Designing a nanobody against a DUF3892 domain-containing protein

The target is a DUF3892 domain-containing protein from Sphingobacteriaceae.

Target sequence: MSNRITHIRMSAETGSAEHIVRVKGTNSNGNWENSVAEVITYLKAGYSFYVYAANRSINVTYQKSAAGNEYIKTEPDSTKKDNLLSLPRF

Starting nanobody, numbered sequentially along the chain: QVQLVESGGGLVQAGGSLRLSCGASGTFDSINEMGWYRQASGKQRELVASITSGGSTNYADSVKGRFTISRDNAKNTVYLQMNSLKPEDTAVYYCKATGIINILNHYYWGQGTQVTVSS

The predicted pose of the binder on its target:
């Protein structure tokens, strides 16, 4: 099952991918909303998440910050900014 | 997959009553919450009443004492008993349900049912 992230909620008005705290998305069963911590748990369990940006699908992964907290991000491509940050807020 | 089917809307005179029903079809692994929202012309959609699987309720201040939400877990159906209706209760009423399918917390909206309260 492929899970598209469509919206993000930030813990601060501005910030990096580390400040994404909740996401909304879609899959074949419809619309969903989960915390980033839940998404990371599912990524570790082998579920796939992606964003659609710049006319292509971009995989979502997780990373650990310097402080040791986990956060989601898009996999590296040739762009300088994380594609998650371009998504609508909710 | 999941569909919410609303019924019970219509035209009613002020002071009257209506009972809305909303049945969830399809497969949730578990339904966490069901509720009713309304949207009057030119206004934002607002919560009217919600009820959790455990029976905890929440009501908008404008409907407290007049509206009662209940659910039938065996039928996956939520009801809104609307008494002492006022013209300001005129709106499209939408059912919302949230619940788990596989691992993700899904949410669905019904198509809406019109409630019109004439003076």
């Amino acid at each position: 099952m492929s899970n598209r992230i469509t919206h993000i909620r930030m813990s601060a008005e501005t910030g990096s991918a580390e400040h994404i705290v909740r996401v909304k998305g879609t899959n074949s069963n419809g619309n969903w909303e989960n915390s980033v911590a839940e998404v990371i748990t599912y990524l570790k369990a082998g579920y796939s998440f992606y964003v659609y940006a710049a006319n292509r699908s971009i995989n979502v992964t997780y990373q650990k910050s310097a402080a040791g907290n986990e956060y989601i991000k898009t996999e590296p491509d040739s762009t300088k900014k994380d594609n998650l940050l371009s998504l609508p807020r909710f | 997959q999941v569909q919410l089917v609303e019924s019970g809307g219509g035209l009613v005179q002020a002071g009257g009553s209506l009972r809305l029903s909303c049945g969830a079809s399809g497969t949730f692994d578990s339904i966490n919450e069901m509720g009713w929202y309304r949207q009057a012309s030119g206004k934002q959609r607002e919560l009217v009443a919600s009820i959790t699987s455990g029976g905890s309720t929440n009501y908008a201040d404008s409907v407290k004492g007049r509206f009662t939400i209940s659910r039938d877990n065996a039928k996956n159906t939520v009801y809104l008993q609307m008494n002492s209706l006022k013209p300001e209760d005129t709106a499209v009423y939408y059912c919302k349900a949230t619940g788990i399918i596989n691992i993700l917390n899904h949410y669905y909206w019904g198509q809406g049912t019109q409630v019109t309260v004439s003076s």

All structures and binding effects here are computed, not measured.

The binder's Asn105, in the CDR3 loop, pairs backbone to backbone with the target's Glu33, and its backbone also hydrogen bonds to the target's Asn34. How would you describe the predicted impact of Asn105Lys on binding? Negative, most likely. The model finds no reliable placement for this design, so contacts cannot explain the loss. The starting design remains the incumbent, the best so far.

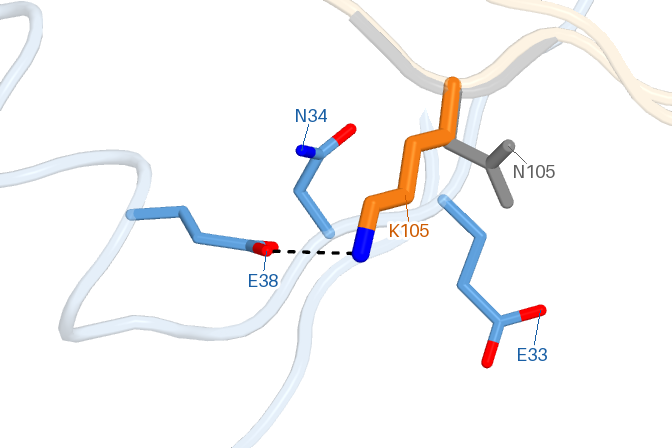
Asn105Lys near Glu33, Asn34 and Glu38, with the old side chain gray, the new one orange and target residues blue. Only one of the repeated predictions is pictured each time, with dashes for its possible hydrogen bonds; the text follows the consensus of the predictions, so the two can differ.

The binder's His106 hydrogen bonds to the target's Asn27 and lies against Asn29, Gly30, Asn31 and Trp32. Does His106Ser leave less predicted affinity than the incumbent has? Yes, and it is dropped. The binding arrangement becomes uncertain, perhaps because serine is too small to cover the surface under the ring.

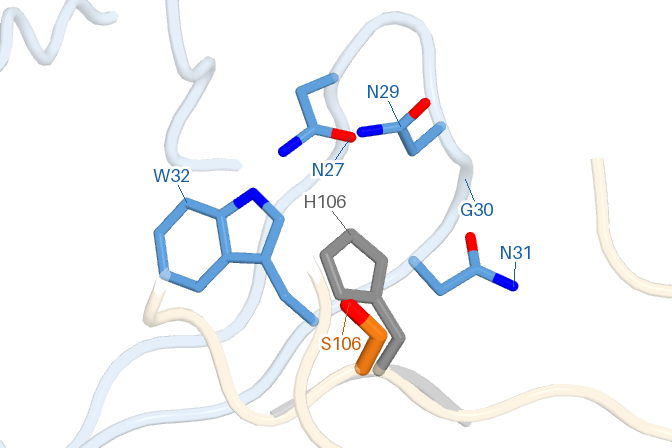
His106Ser beside the target's Asn27 and Asn29 through Trp32.

The binder's Ile103 rests on the target's Tyr42 and Tyr47, with a backbone hydrogen bond to Tyr42. Does Ile103Pro improve predicted binding? Yes, and it becomes the incumbent. The contacts are unchanged, so the gain may come from proline stiffening the loop in a suitable shape.

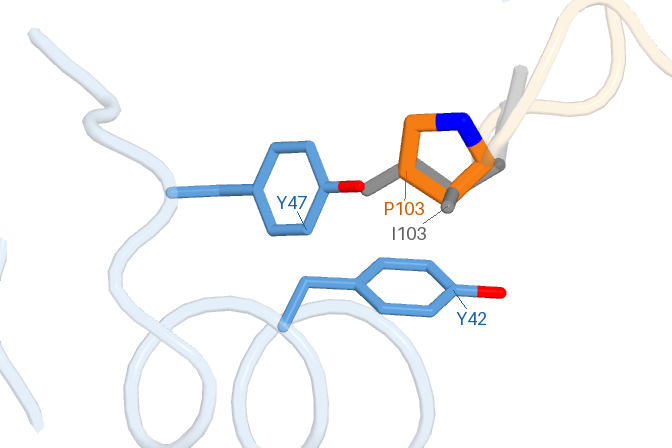
Ile103Pro with the target's Tyr42 and Tyr47.

The binder's Leu104 touches the target's Asn3, Trp32, Tyr42 and Phe49. Asn105 pairs with the target's Glu33, while the binder's Tyr107 pairs with Asn31 and lies along Asn31 through Glu33. Would you expect Leu104Gln, Asn105Phe and Tyr107Ile together to destabilise the complex? Yes, it is predicted to be far less stable, and the incumbent stays. No dependable structure emerges. A polar glutamine may suit the aromatic patch poorly, but the blame cannot be divided.

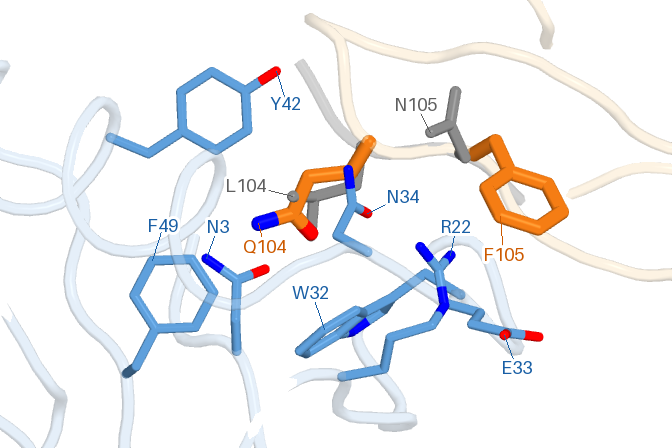
Asn105Phe and Leu104Gln overlaid on the incumbent's pose, near the target's Trp32, Glu33, Asn34, Tyr42 and Phe49.

The binder's Asn105 still bonds through its backbone to the target's Glu33 and Asn34. Tighter or looser binding after Asn105Thr? Tighter, in the prediction, and the mutation is carried forward. Both bonds persist, and neighbouring Leu104 now also touches the target's Asn34. Threonine branches close to the backbone and favours extended conformations, which plausibly suits pairing with a target strand.

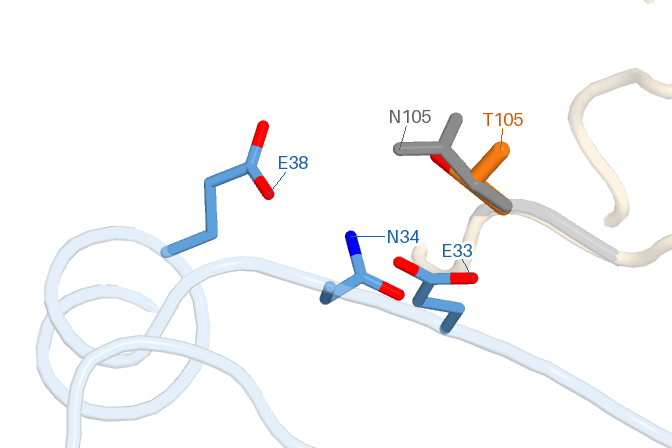
Asn105Thr near the target's Glu33, Asn34 and Glu38.

The binder's His106 bonds to the target's Asn27 and covers Asn29 through Trp32. What is the predicted impact of His106Tyr? Negligible, most likely, so histidine stays. Tyrosine keeps these contacts and also leans on Asn27, while Leu104 loses the target's Asn3 and Asn34. Either ring seems able to serve.

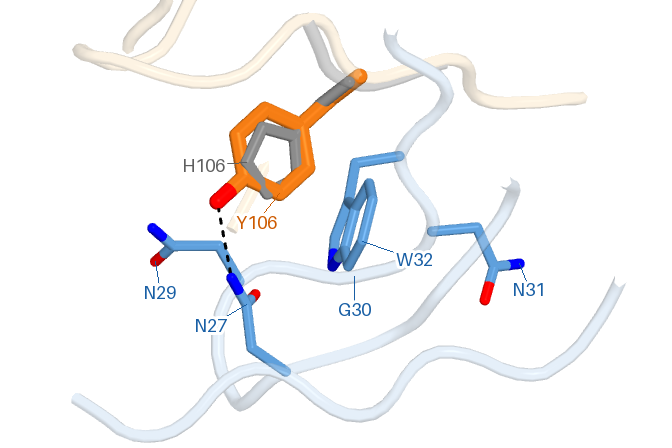
His106Tyr beside the target's Asn27 and Asn29 through Trp32.

The binder's Ile101 touches the target's Asn29, Pro103 its Tyr42 and Tyr47, Thr105 its Glu33 and Asn34, and His106 the stretch around Gly30. Does a design with Ile101Leu, Pro103Phe, Thr105Asn and His106Ser retain less affinity than the incumbent? Yes, far less is predicted, and it is discarded. Its placement is unresolved. It gives up two earlier gains and repeats an unfavourable serine, though no single cause is isolated.

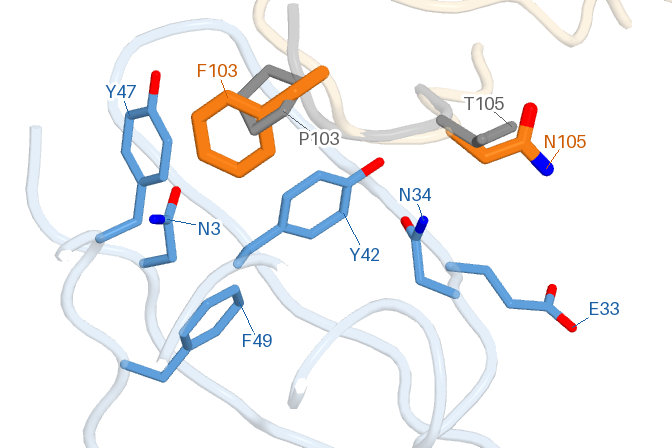
Thr105Asn and Pro103Phe near the target's Glu33, Asn34, Tyr42 and Tyr47.

The binder's Leu104 sits among the target's Asn3, Trp32, Asn34, Tyr42 and Phe49. Does Leu104Val improve binding? No, it makes predicted binding much worse, and the incumbent stands. The model cannot settle on a complex. With the rest of this loop unchanged, the shorter valine may fail to reach enough of the patch.

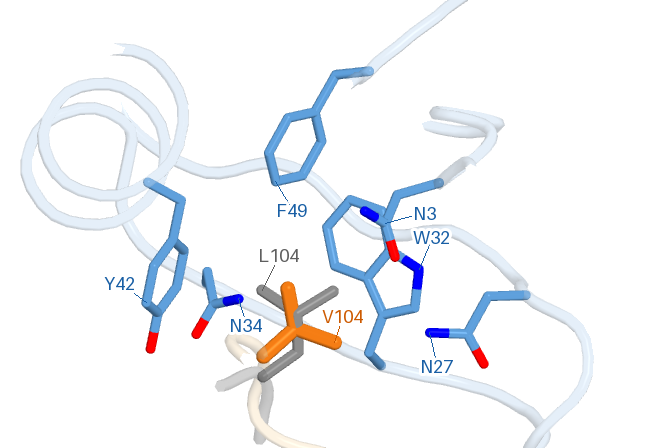
Leu104Val among the target's Asn3, Trp32, Asn34, Tyr42 and Phe49.

The binder's Gly99 has no lasting target contact, Asn102 only grazes the target's Tyr47, and Leu104 occupies the aromatic patch. Would you expect Gly99Glu, Asn102Glu and Leu104Val together to destabilise the complex? No, it is predicted to be stabilised, and all three enter the incumbent. Glu99 makes no steady contact, but Glu102 rests on the target's Tyr42 and hydrogen bonds to Tyr47. Val104 touches the target's Trp32, Asn34 and Phe49. Pro103 gains the target's Asn3 and Phe49 and switches its backbone bond from Tyr42 to Asn34. The bonds from His106 to the target's Asn27 and from Tyr108 to its Asn29 are lost.

Valine alone was strongly disfavoured, so one or both glutamates appear to change what fits here. The loop may reseat, letting proline cover ground that leucine held.

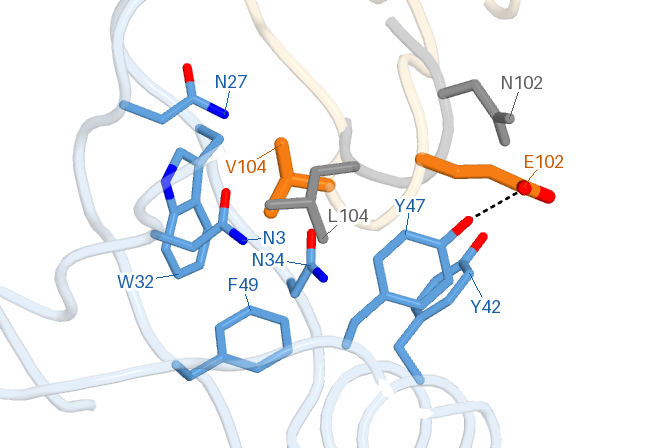
Leu104Val and Asn102Glu near the target's Trp32, Asn34, Tyr42, Tyr47 and Phe49.

The binder's Thr105 holds the backbone bonds to the target's Glu33 and Asn34. Tighter or looser after Thr105Ala? Looser, as modelled, so threonine stays. Alanine keeps both bonds, suggesting that threonine's value lies in shaping the backbone that makes them.

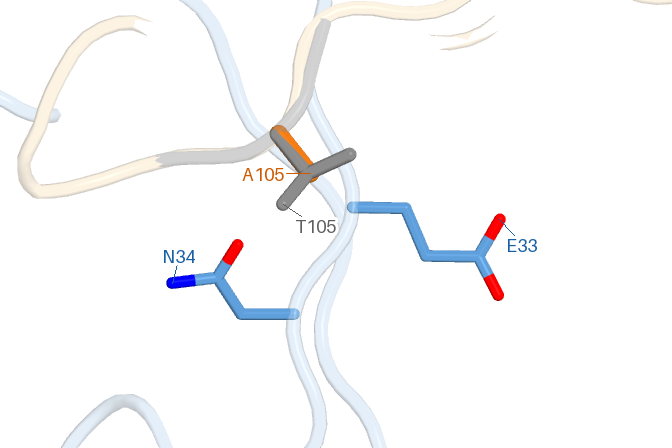
Thr105Ala beside the target's Glu33 and Asn34.

The binder's Ile100 just brushes the target's Tyr42. How would you describe the predicted effect of Ile100Pro? Negligible, most likely, and it is not adopted. Proline has no stable contact, and Ile101 leaves the target's Asn29. Both contacts seem dispensable.

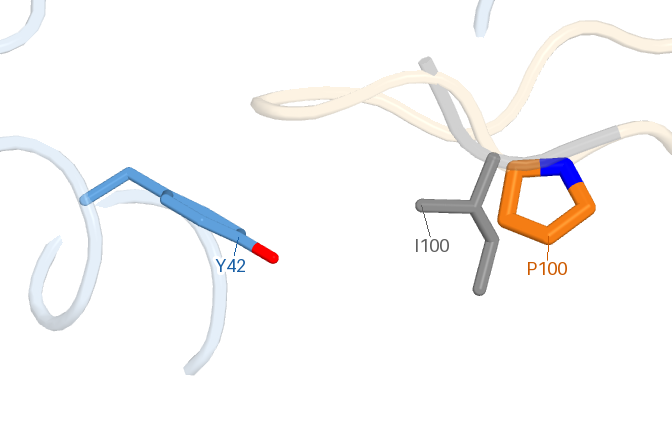
Ile100Pro near the target's Tyr42.

The binder's Glu102, Pro103 and Val104 together cover the target's Tyr42, Tyr47, Phe49 and Trp32, while His106 lies along Asn29 through Trp32. Do Glu102Tyr, Pro103Arg, Val104Ile and His106Ser together leave less predicted affinity? Yes, much less, and the incumbent holds. There is no trustworthy pose to interpret. Larger side chains may crowd the patch, but the serine was already unfavourable alone in the starting design.

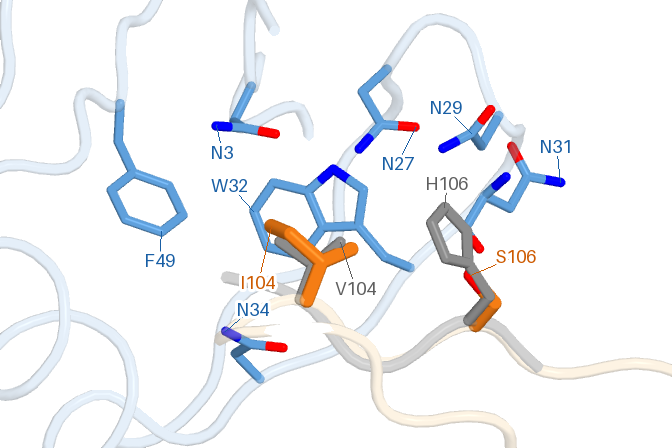
Val104Ile and His106Ser overlaid on the incumbent's pose, near the target's Asn27, Asn31, Trp32 and Phe49.

In this incumbent, His106 covers the target's Asn29 through Trp32 and bonds to the Asn31 backbone. Does His106Tyr improve predicted binding here? No, it is roughly neutral and is not kept. Tyrosine bonds to the target's Asn27 instead of Asn31. Elsewhere, Glu102 loses its bond to the target's Tyr47, Ile101 leaves its Asn29 and Pro103 leaves its Asn3, so gains and losses may cancel.

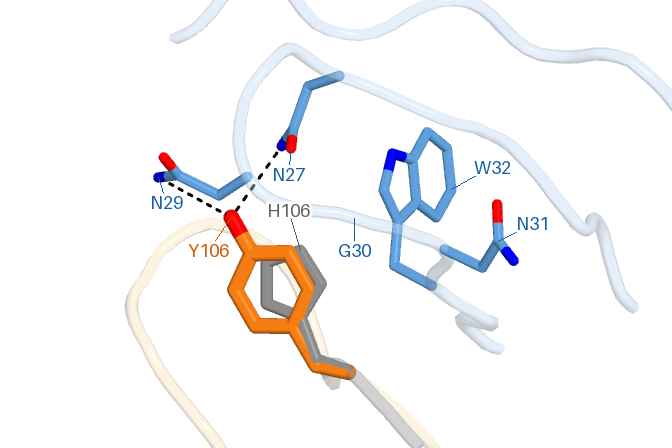
His106Tyr with the target's Asn27 and Asn29 through Trp32.

The binder's Tyr107 lies across the target's Asn31, Trp32 and Glu33. Would you expect Tyr107Leu to destabilise the complex? Yes, lower stability is predicted, and tyrosine stays. Of those residues leucine reaches only Glu33, although Glu102 gains packing against the target's Tyr47. A flat ring probably covers this strand better than a branched chain.

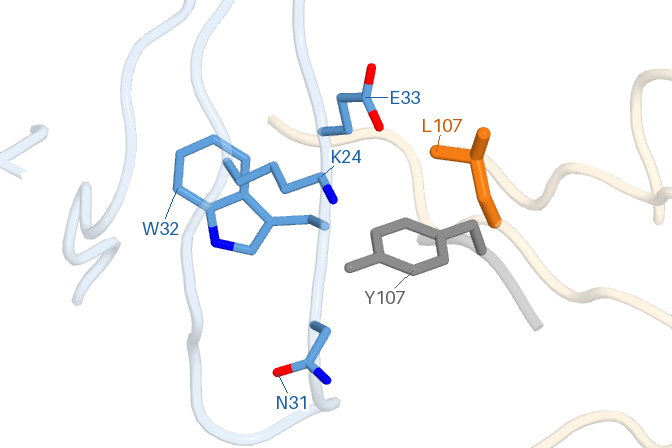
Tyr107Leu near the target's Lys24, Asn31, Trp32 and Glu33.

Tyr107Gly removes the same binder side chain from the target's Asn31 through Glu33 altogether. Tighter or looser? Looser, the model predicts, and the incumbent is unchanged. Glycine merely skims Asn31, and Glu102 again settles against the target's Tyr47 without making up the loss. This supports a role for the ring's broad surface.

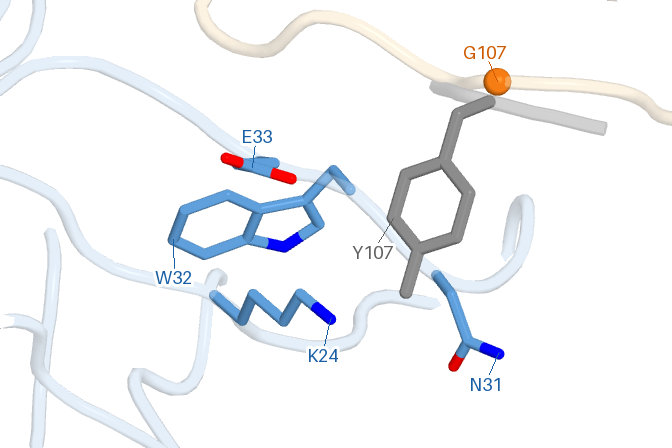
Tyr107Gly near the target's Lys24, Asn31, Trp32 and Glu33.

The binder's Asn32 in CDR1 and Thr57 in CDR2 have no steady target contacts. Its Ile100 brushes the target's Tyr42, and His106 covers Asn29 through Trp32. What is the predicted impact of Asn32Asp, Thr57Pro, Ile100Pro and His106Tyr together? Positive, most likely, and this design becomes the incumbent. Tyr106 bonds to the target's Asn27 and Glu102 gains packing on its Tyr47, while contacts from Ile101 to Asn29 and Pro103 to Asn3 disappear. The other mutated residues make no steady contact. Ile100Pro and His106Tyr were each neutral alone, so the gain may come from their combination or from the CDR1 and CDR2 mutations. The contacts do not settle it.

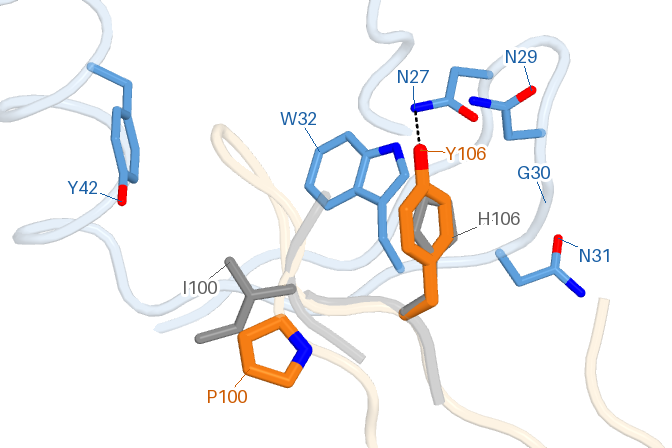
His106Tyr and Ile100Pro with the target's Asn27, Asn29 through Trp32, and Tyr42.

The binder's Val104 nestles against the target's Trp32, Asn34 and Phe49. Does Val104Phe retain less affinity than the incumbent? Yes, far less is predicted, so valine stays. Phenylalanine touches the target's Asn3, Trp32 and Phe49, and Pro103 regains its bond to Tyr42, but Glu102 loses both Tyr42 and Tyr47. The bulky ring probably pushes the loop out of its seat.

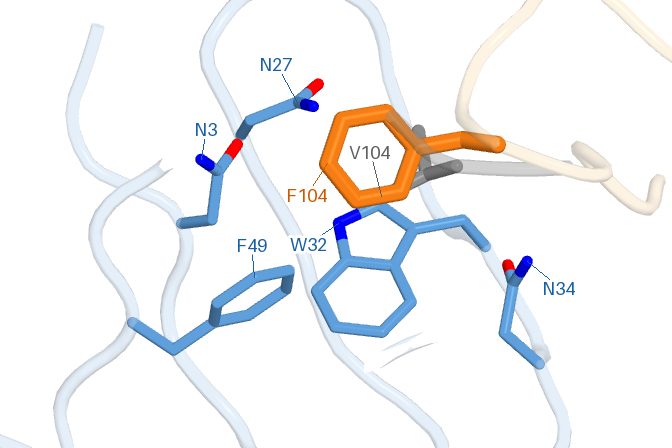
Val104Phe among the target's Asn3, Trp32, Asn34 and Phe49.

The best design overall carries Asn32Asp, Thr57Pro, Gly99Glu, Ile100Pro, Asn102Glu, Ile103Pro, Leu104Val, Asn105Thr and His106Tyr. It is predicted to bind far better than the start, with a confidently modelled interface.

Final sequence: QVQLVESGGGLVQAGGSLRLSCGASGTFDSIDEMGWYRQASGKQRELVASITSGGSPNYADSVKGRFTISRDNAKNTVYLQMNSLKPEDTAVYYCKATEPIEPVTYYYWGQGTQVTVSS

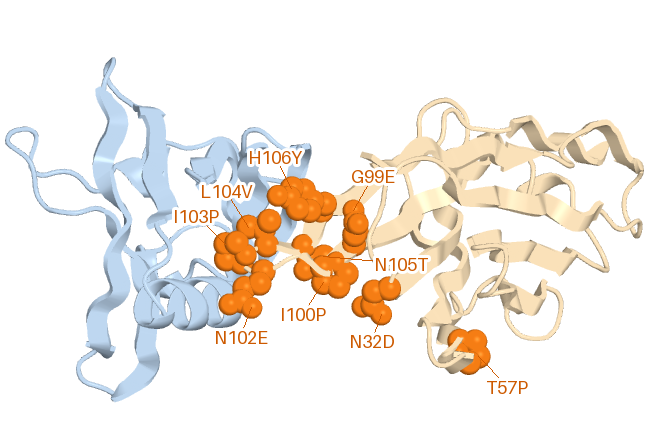
The final complex, with the target pale blue, the binder pale orange and side chains that differ from the start as orange spheres.

The predictions favour a binder whose CDR3 positions 102 to 107 carry the interface, pairing with the target's strand at Asn31 through Asn34 and covering the aromatics beside it. They favour proline at 103 against the target's Tyr42, Tyr47 and Phe49, and a modest hydrophobic side chain at 104 against Trp32 and Phe49. Valine works there only in the designs that also carry Glu99 and Glu102, the latter bonding to the target's Tyr47. Threonine is preferred at 105, a histidine or tyrosine ring at 106 near the target's Asn27, and tyrosine at 107, which in the final design also reaches the target's Lys24.

The predictions argue against phenylalanine at 104, lysine or alanine at 105, serine at 106, and leucine or glycine at 107. They also favour judging positions 99 to 104 together, since a mutation that fares badly alone can belong to a better loop.